A tryptophan sits beside a patch of leucines and phenylalanines on the target, a bacterial succinyltransferase-like protein, and this mostly helical, hydrophobic surface is the site for a 72-residue minibinder. All structures and changes in binding described here are predictions, and none has been measured.

Target sequence: MNKIRHIEKKELRSTKNYLGNGLFYLFYSLVKNLSFPLSNYLRFACLVLFGAKMRSASIGEGVTVFCPWDLTIGTHSTIGARCTLTAYGGLKIGNDVRIAPNVMILTTDHEYADAKTLIRDQGFKQAPVEVGNDVWIAGNVVIVKGVQIGDGAVIGANSVVTDDVPPYSIAVGTPCKVVGSRK

Starting binder sequence: SNDSKAELVAKVEALLDASEEKAKKGDKSLVRNIRAFKLFVKFLAASGDSSDRVKRILRIAIDDLRFYLASN

The predicted pose of the binder on its target:
Amino acid sequence: MNKIRHIEKKELRSTKNYLGNGLFYLFYSLVKNLSFPLSNYLRFACLVLFGAKMRSASIGEGVTVFCPWDLTIGTHSTIGARCTLTAYGGLKIGNDVRIAPNVMILTTDHEYADAKTLIRDQGFKQAPVEVGNDVWIAGNVVIVKGVQIGDGAVIGANSVVTDDVPPYSIAVGTPCKVVGSRK
Amino acid sequence: SNDSKAELVAKVEALLDASEEKAKKGDKSLVRNIRAFKLFVKFLAASGDSSDRVKRILRIAIDDLRFYLASN
């Protein structure tokens, strides 16, 4: 019994994301974990083939991408090894960005406010993330939905970024707070 | 099943064609992904690699495409 399916109509709204991401992952699985010279360019090519908007980005070993067709990365930007990029609803990363390893960028959250309904049945909140130009995001940072990181910002390692970061700010911590400025 | 790589490729190509026609009615980004995956399948078919890994990729694609085609 089961298990069918008013949920099916919600899932039908996301059916293209299931197939699209599935086909992407099958292809990407051959290049995701390669570590030889030039392997970053193979990951780049696969992402562009599946709709990512990028001209010259380095995509590190083991990087995971959800919804590559909503991803934009500017020129000369580097995505470090084992980052997770969710692009549902839009993920824009500017030019000359340095993203260190193990960074997680999330554009969605579960709804949870109705305690009388299971979390899995409340759907999602989705908001785009934008990272400006000349940003450094240090290792093991988490960025949540709807955050805007201004041009020239520096985010310290192990930070959890829950609010916008002004341009040229130095921000650290969990939750991430501005502690200085490059200017 | 014990389908050969060639049999799995033929099934995937037919399902990709059908899926592309369905996707044209409402989702331009999905059409791109289907066309991109068609290129991948042609590469796998030409590669000479008939390993269990390649066959598993093709079988997973068959299941995913059938699920998409069966959905409204």

The binder meets the site mainly through its second and third helices. On helix 2, Asn33 lies against the target's Trp69, Gly20 and Phe50, while Ala36, Phe37 and Phe40 continue along the hydrophobic patch. Helix 3 covers the target's Leu19, Leu26 and Leu30. Each round mutates the best design so far, called the parent sequence, and is compared with it.

Round 1 introduces D27Y and I34K, and computed binding goes down sharply. In the parent sequence, the loop residue Asp27 forms a salt bridge with the target's Lys16, and Ile34 on helix 2 grazes the target's Leu23. Tyrosine cannot supply the negative charge, and lysine brings a positive one near a hydrophobic surface. Either could be responsible, but the variant has no reliable pose to inspect and is dropped.

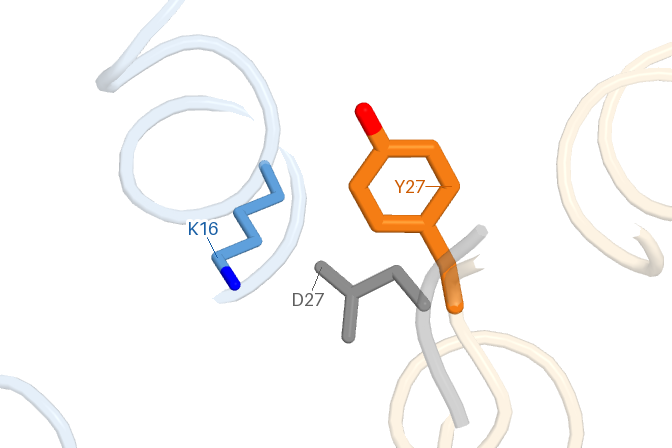
D27Y near target Lys16, with the variant laid onto the parent's pose and, as in all close-ups, the old side chain gray, the new one orange and target residues blue. The close-ups each come from a single predicted structure, whose polar contacts are dashed; the description keeps to bonds found in a majority of the models.

Round 2 pairs D27K with I60M, and computed binding falls steeply, leaving the binder's placement uncertain. Lysine at 27 would face the like charge of the target's Lys16. Repulsion is a plausible cause, although methionine also replaces the helix 3 isoleucine that rests on target Leu26. The parent sequence stays.

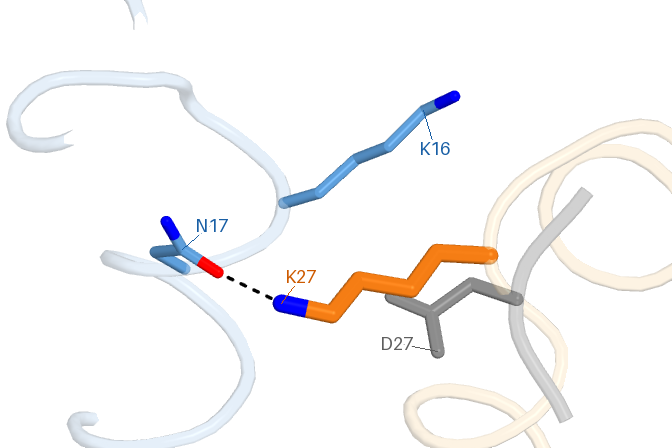
D27K with target Lys16 and Asn17.

With A36L and F37L in round 3, computed binding again goes far down. Ala36 fits against the target's Leu49 and Phe50, and Phe37 against its Leu23 and Leu26. Both replacements are hydrophobic, which suggests a problem of shape: leucine may crowd the first position or underfill the second. No dependable pose emerges, and neither mutation is kept.

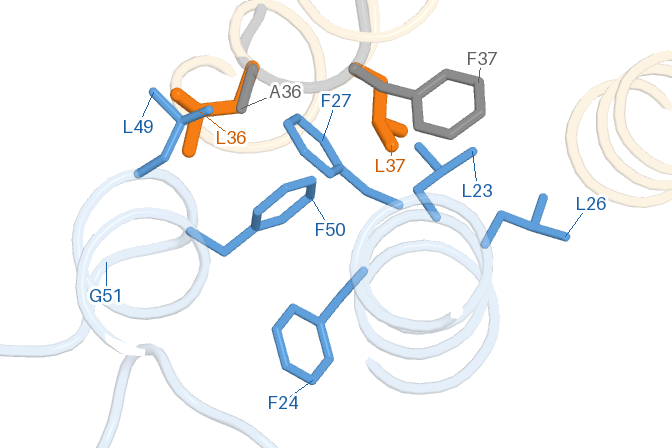
A36L and F37L laid onto the parent's pose, with target Leu23, Leu26, Leu49 and Phe50.

Round 4 tests F37N and L39E, giving a large drop in computed binding. The ring that covers target Leu23 and Leu26 becomes a small amide, and Leu39, which only brushes target Leu49, becomes charged. Polar groups probably suit this oily surface poorly, though the complex is too uncertain to show it. The pair is discarded.

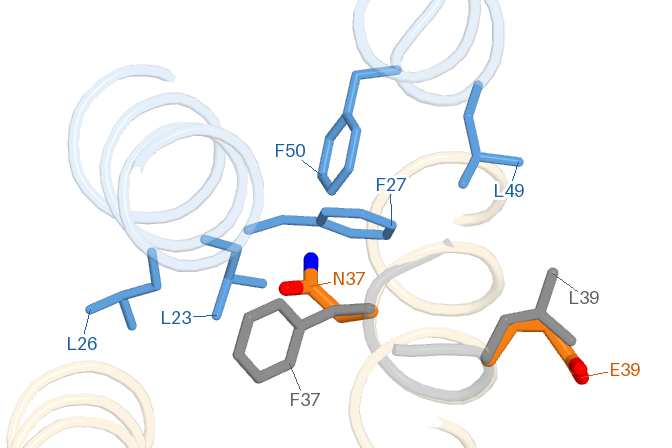
F37N and L39E laid onto the parent's pose, near target Leu23, Leu26 and Leu49.

N33I and F37E follow in round 5, and computed binding goes down heavily, with no trustworthy pose. Isoleucine puts a hydrophobic group beside the target's Phe50 and Trp69, while glutamate would set a charge against its Leu23 and Leu26. Burying that charge could mask any effect at position 33. The parent sequence is retained.

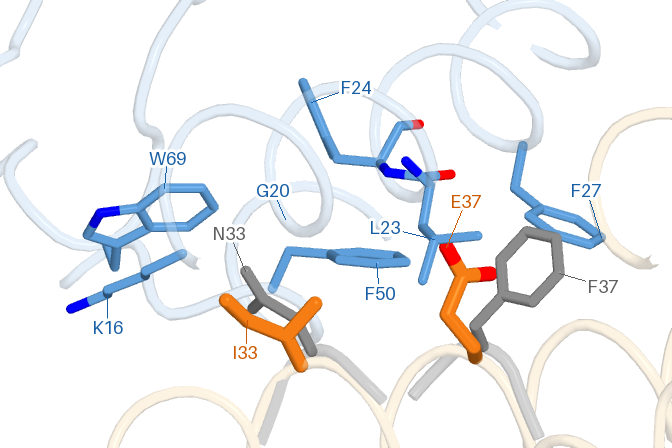
N33I and F37E among target Gly20, Leu23, Phe27, Phe50 and Trp69.

Round 6 makes the single mutation F40W, and computed binding goes down. Phe40 on helix 2 nestles against the target's Leu26, Phe27 and Leu30. The larger indole may not fit the same space, an inference that the variant's unresolved placement cannot confirm. Phenylalanine stays.

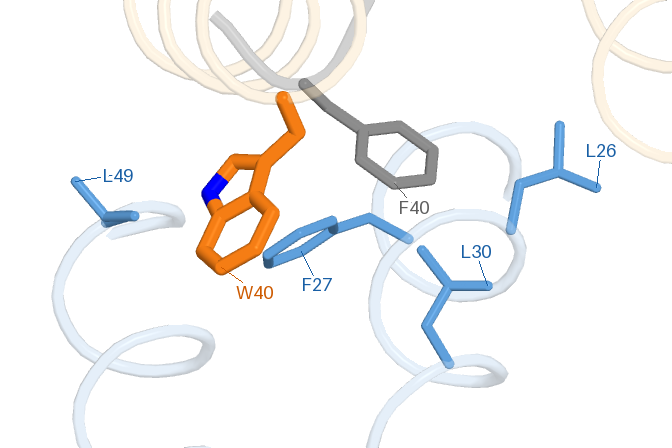
F40W with target Leu26, Phe27, Leu30 and Leu49.

In round 7, N33F and F37Y lower computed binding greatly. A ring at 33 needs much more room than asparagine beside target Gly20 and Trp69, and tyrosine at 37 adds a hydroxyl near the target's leucines. Crowding and a buried polar group are both possible, but there is no reliable structure to distinguish them. Both mutations are set aside.

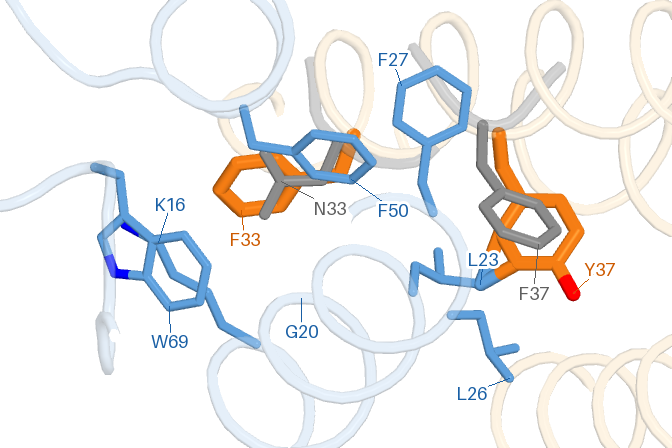
N33F and F37Y with target Gly20, Leu23, Leu26, Phe50 and Trp69.

Round 8 combines S4T and D64L, and computed binding goes up. Position 4, in a loop, makes no lasting target contact with either side chain. On helix 3, Asp64 only skims the target's Leu19 and Gly22, whereas Leu64 settles against its Tyr18 and Gly22, and the binder's Phe67 also comes to rest on Tyr18. Better cover of this ring may help, although the two mutations are not separated here. The variant becomes the parent sequence.

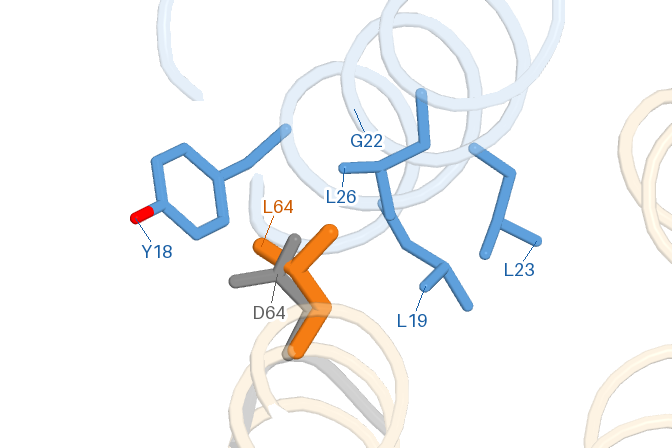
D64L with target Tyr18, Leu19 and Gly22.

Round 9 applies the reversal L64D, and computed binding stays about level. The restored aspartate hydrogen-bonds to target Tyr18 in place of leucine's packing, while the binder's Ser71 loses a hydrogen bond to target Thr15. Tyrosine offers both a ring and a hydroxyl, so either partner may serve. The preceding gain therefore cannot be credited simply to leucine. The parent sequence keeps Thr4 and Leu64.

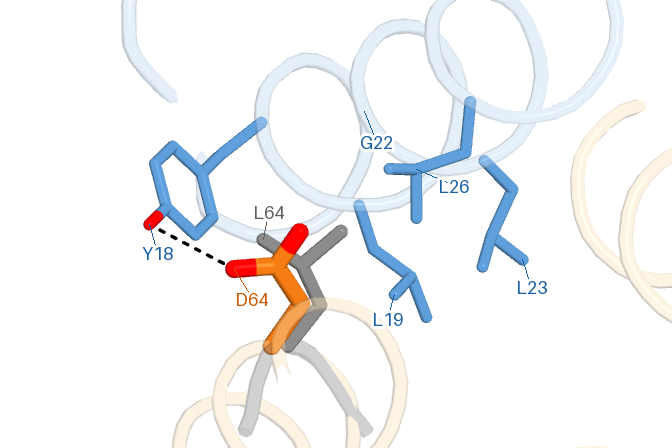
L64D with target Tyr18, Leu19 and Gly22.

N33D and Y68R, in round 10, send computed binding far down. Aspartate would carry a charge toward the target's Phe50 and Trp69, and arginine removes the helix 3 ring lying on its Thr15 and Leu19. Both could disrupt largely nonpolar contacts. The variant cannot be placed with confidence and is not kept.

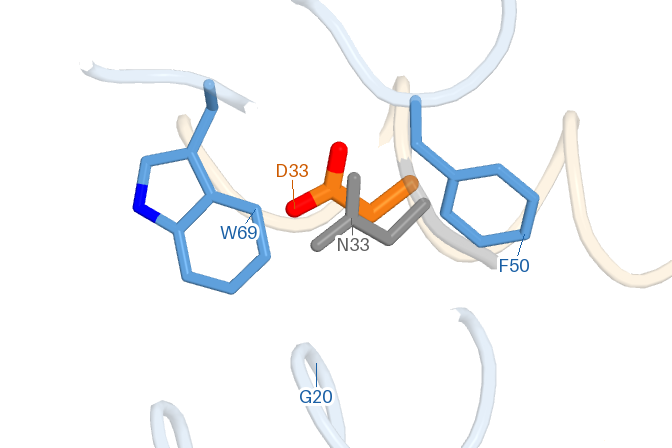
N33D laid onto the parent's pose, with target Gly20, Phe50 and Trp69.

Round 11 brings A61S and L65A to helix 3, and computed binding declines. Ser61 lightly touches target Leu23 as well as the Leu26 that alanine grazes, but Ala65 retains little of leucine's contact with target Leu19. The binder's Ile57 and Leu64 also lose their packing on Leu26 and Tyr18, respectively. Helix 2 gains contacts, including a hydrogen bond from Asn33 to the backbone of target Gly20, but these apparently do not make up for a looser helix 3. The parent sequence stands.

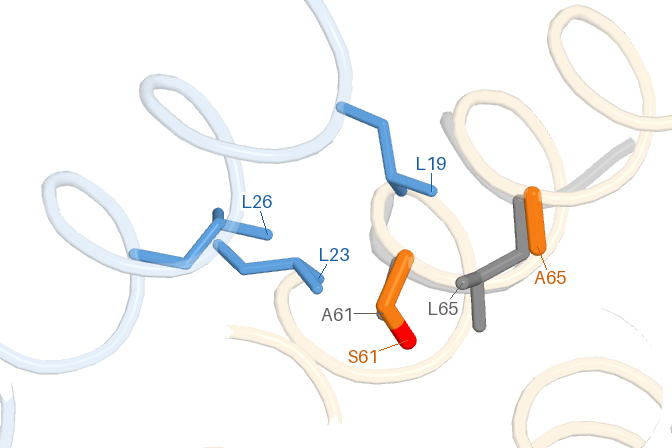
A61S and L65A with target Leu19, Leu23 and Leu26.

Round 12 shortens two side chains with I34V and R53A, and computed binding goes down. Val34 still grazes target Leu23 but no longer Leu19. Arg53 on helix 3 has only slight contact with target Leu30 in this parent, and alanine has none that persists. The Ser71 bond to target Thr15 also disappears, but it does so in round 9 without penalty, so these small changes do not clearly explain the result. Neither mutation is carried forward.

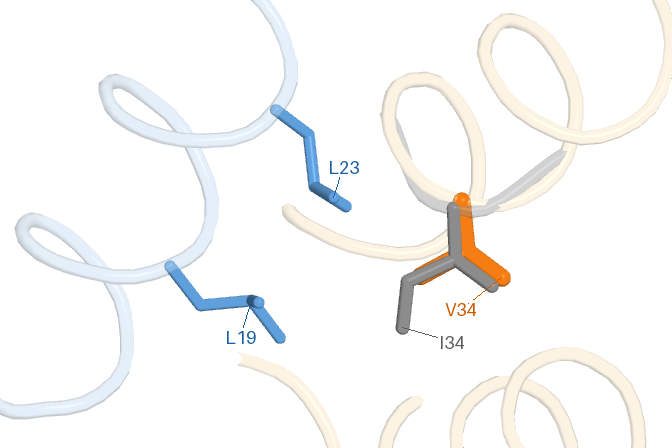
I34V with target Leu19 and Leu23.

Round 13 tries I34L with Y68R, and the fall in computed binding is large. Leucine reshapes a side chain at the fringe of target Leu19 and Leu23, while arginine again displaces the tyrosine on target Thr15 and Leu19. Both variants containing Y68R lack a credible pose, which casts suspicion on it without isolating it. The parent sequence is unchanged.

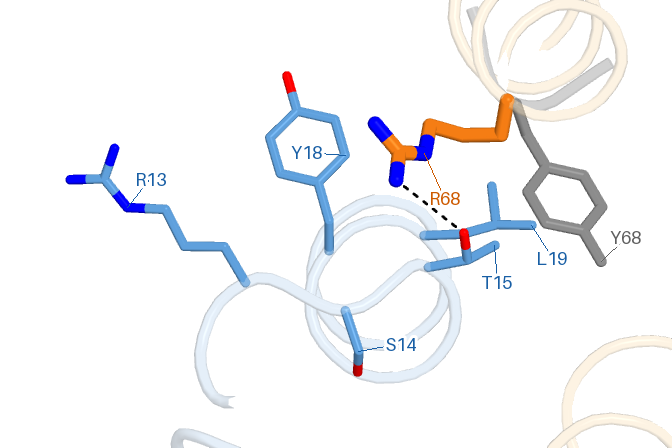
Y68R with target Arg13, Thr15, Tyr18 and Leu19.

With E13Q and N33V in round 14, computed binding goes up. Position 13 on helix 1 has no steady target contact before or after. Val33 keeps asparagine's contacts with the target's Gly20, Phe50 and Trp69 and adds Leu23. Nearby, the binder's Ser29 now meets Trp69, and its Arg32 hydrogen-bonds to the backbone of target Val48 and Leu49. A compact nonpolar side chain plausibly seats helix 2 better, though E13Q may contribute. Both mutations enter the parent sequence.

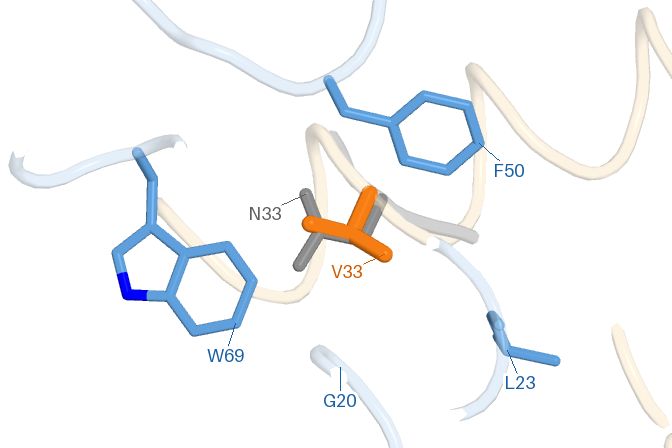
N33V with target Gly20, Leu23, Phe50 and Trp69.

Round 15 introduces I60E alone, and computed binding rises. Glutamate lies against target Leu26 as isoleucine does, while the binder's Ile57 loses contact with that leucine. Its methylene groups may provide the packing while the charge stays in water, but the contacts do not account for the gain. Glu60 joins the parent sequence.

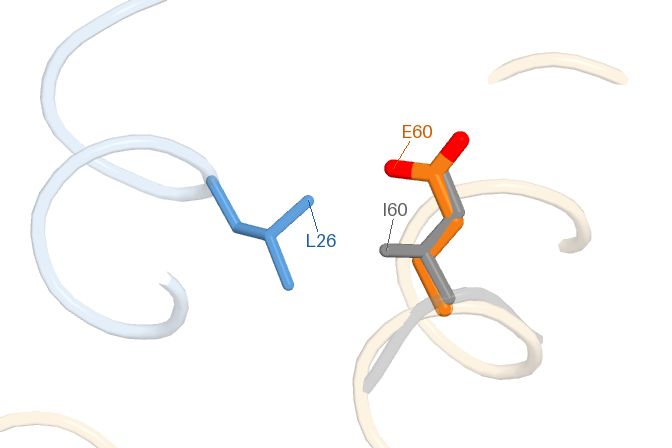
I60E with target Leu26.

Round 16 makes the mutation F37R, and computed binding goes down sharply, with no reliable pose. A flexible, charged chain replaces the ring on target Leu23 and Leu26. This mutation isolates position 37 and, consistent with the paired leucine, asparagine, glutamate and tyrosine variants, suggests a need for a large, nonpolar ring. Phe37 is retained.

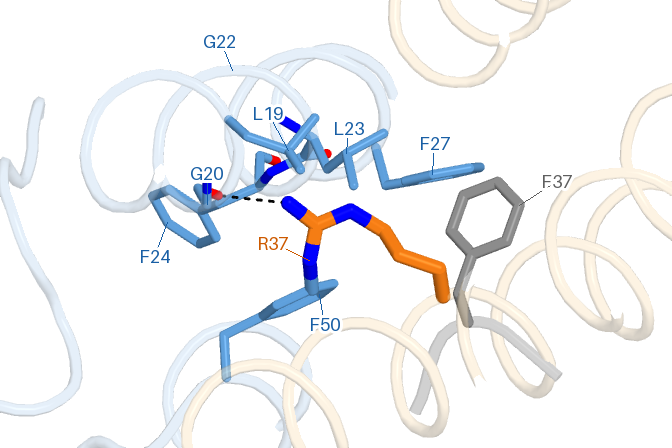
F37R with target Leu19, Leu23, Phe27 and Phe50.

The best design is the round 15 variant, carrying S4T, E13Q, N33V, I60E and D64L. Its computed binding is far above that of the start, and its interface is modelled with confidence.

Final binder sequence: SNDTKAELVAKVQALLDASEEKAKKGDKSLVRVIRAFKLFVKFLAASGDSSDRVKRILREAIDLLRFYLASN

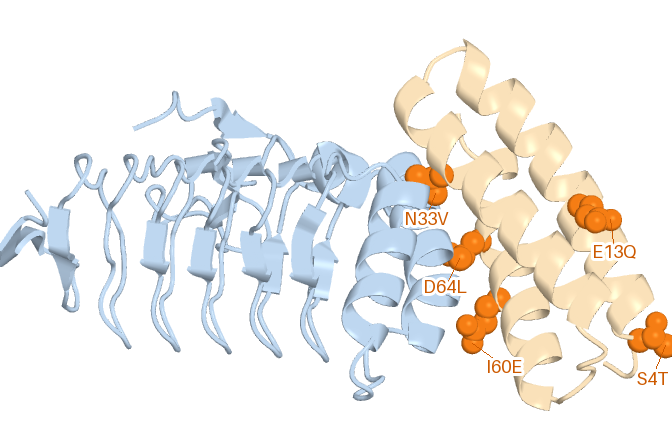
The final complex, with the target pale blue, the binder pale orange and side chains that differ from the start as orange spheres.

For this target, the predictions favor a closely fitted hydrophobic face on helix 2. The firmest preferences are Phe37 on the target's Leu23 and Leu26, and Phe40, rather than tryptophan, on its Phe27 and Leu30. Paired mutations suggest a compact valine at 33 beside target Trp69 and a small alanine at 36 against target Leu49 and Phe50. The binder's Arg32 adds hydrogen bonds to the target backbone.

Also on paired evidence, the predictions favor keeping Leu65 and Tyr68 over target Leu19, and Asp27 near target Lys16, although the final model shows packing there without the salt bridge. Other positions accept charge: glutamate is preferred to isoleucine at 60, and 64 can meet target Tyr18 with leucine or aspartate. The changes to avoid are charge or extra bulk in the center of helix 2, a positive residue facing Lys16, and loss of the side chains that cover Leu19.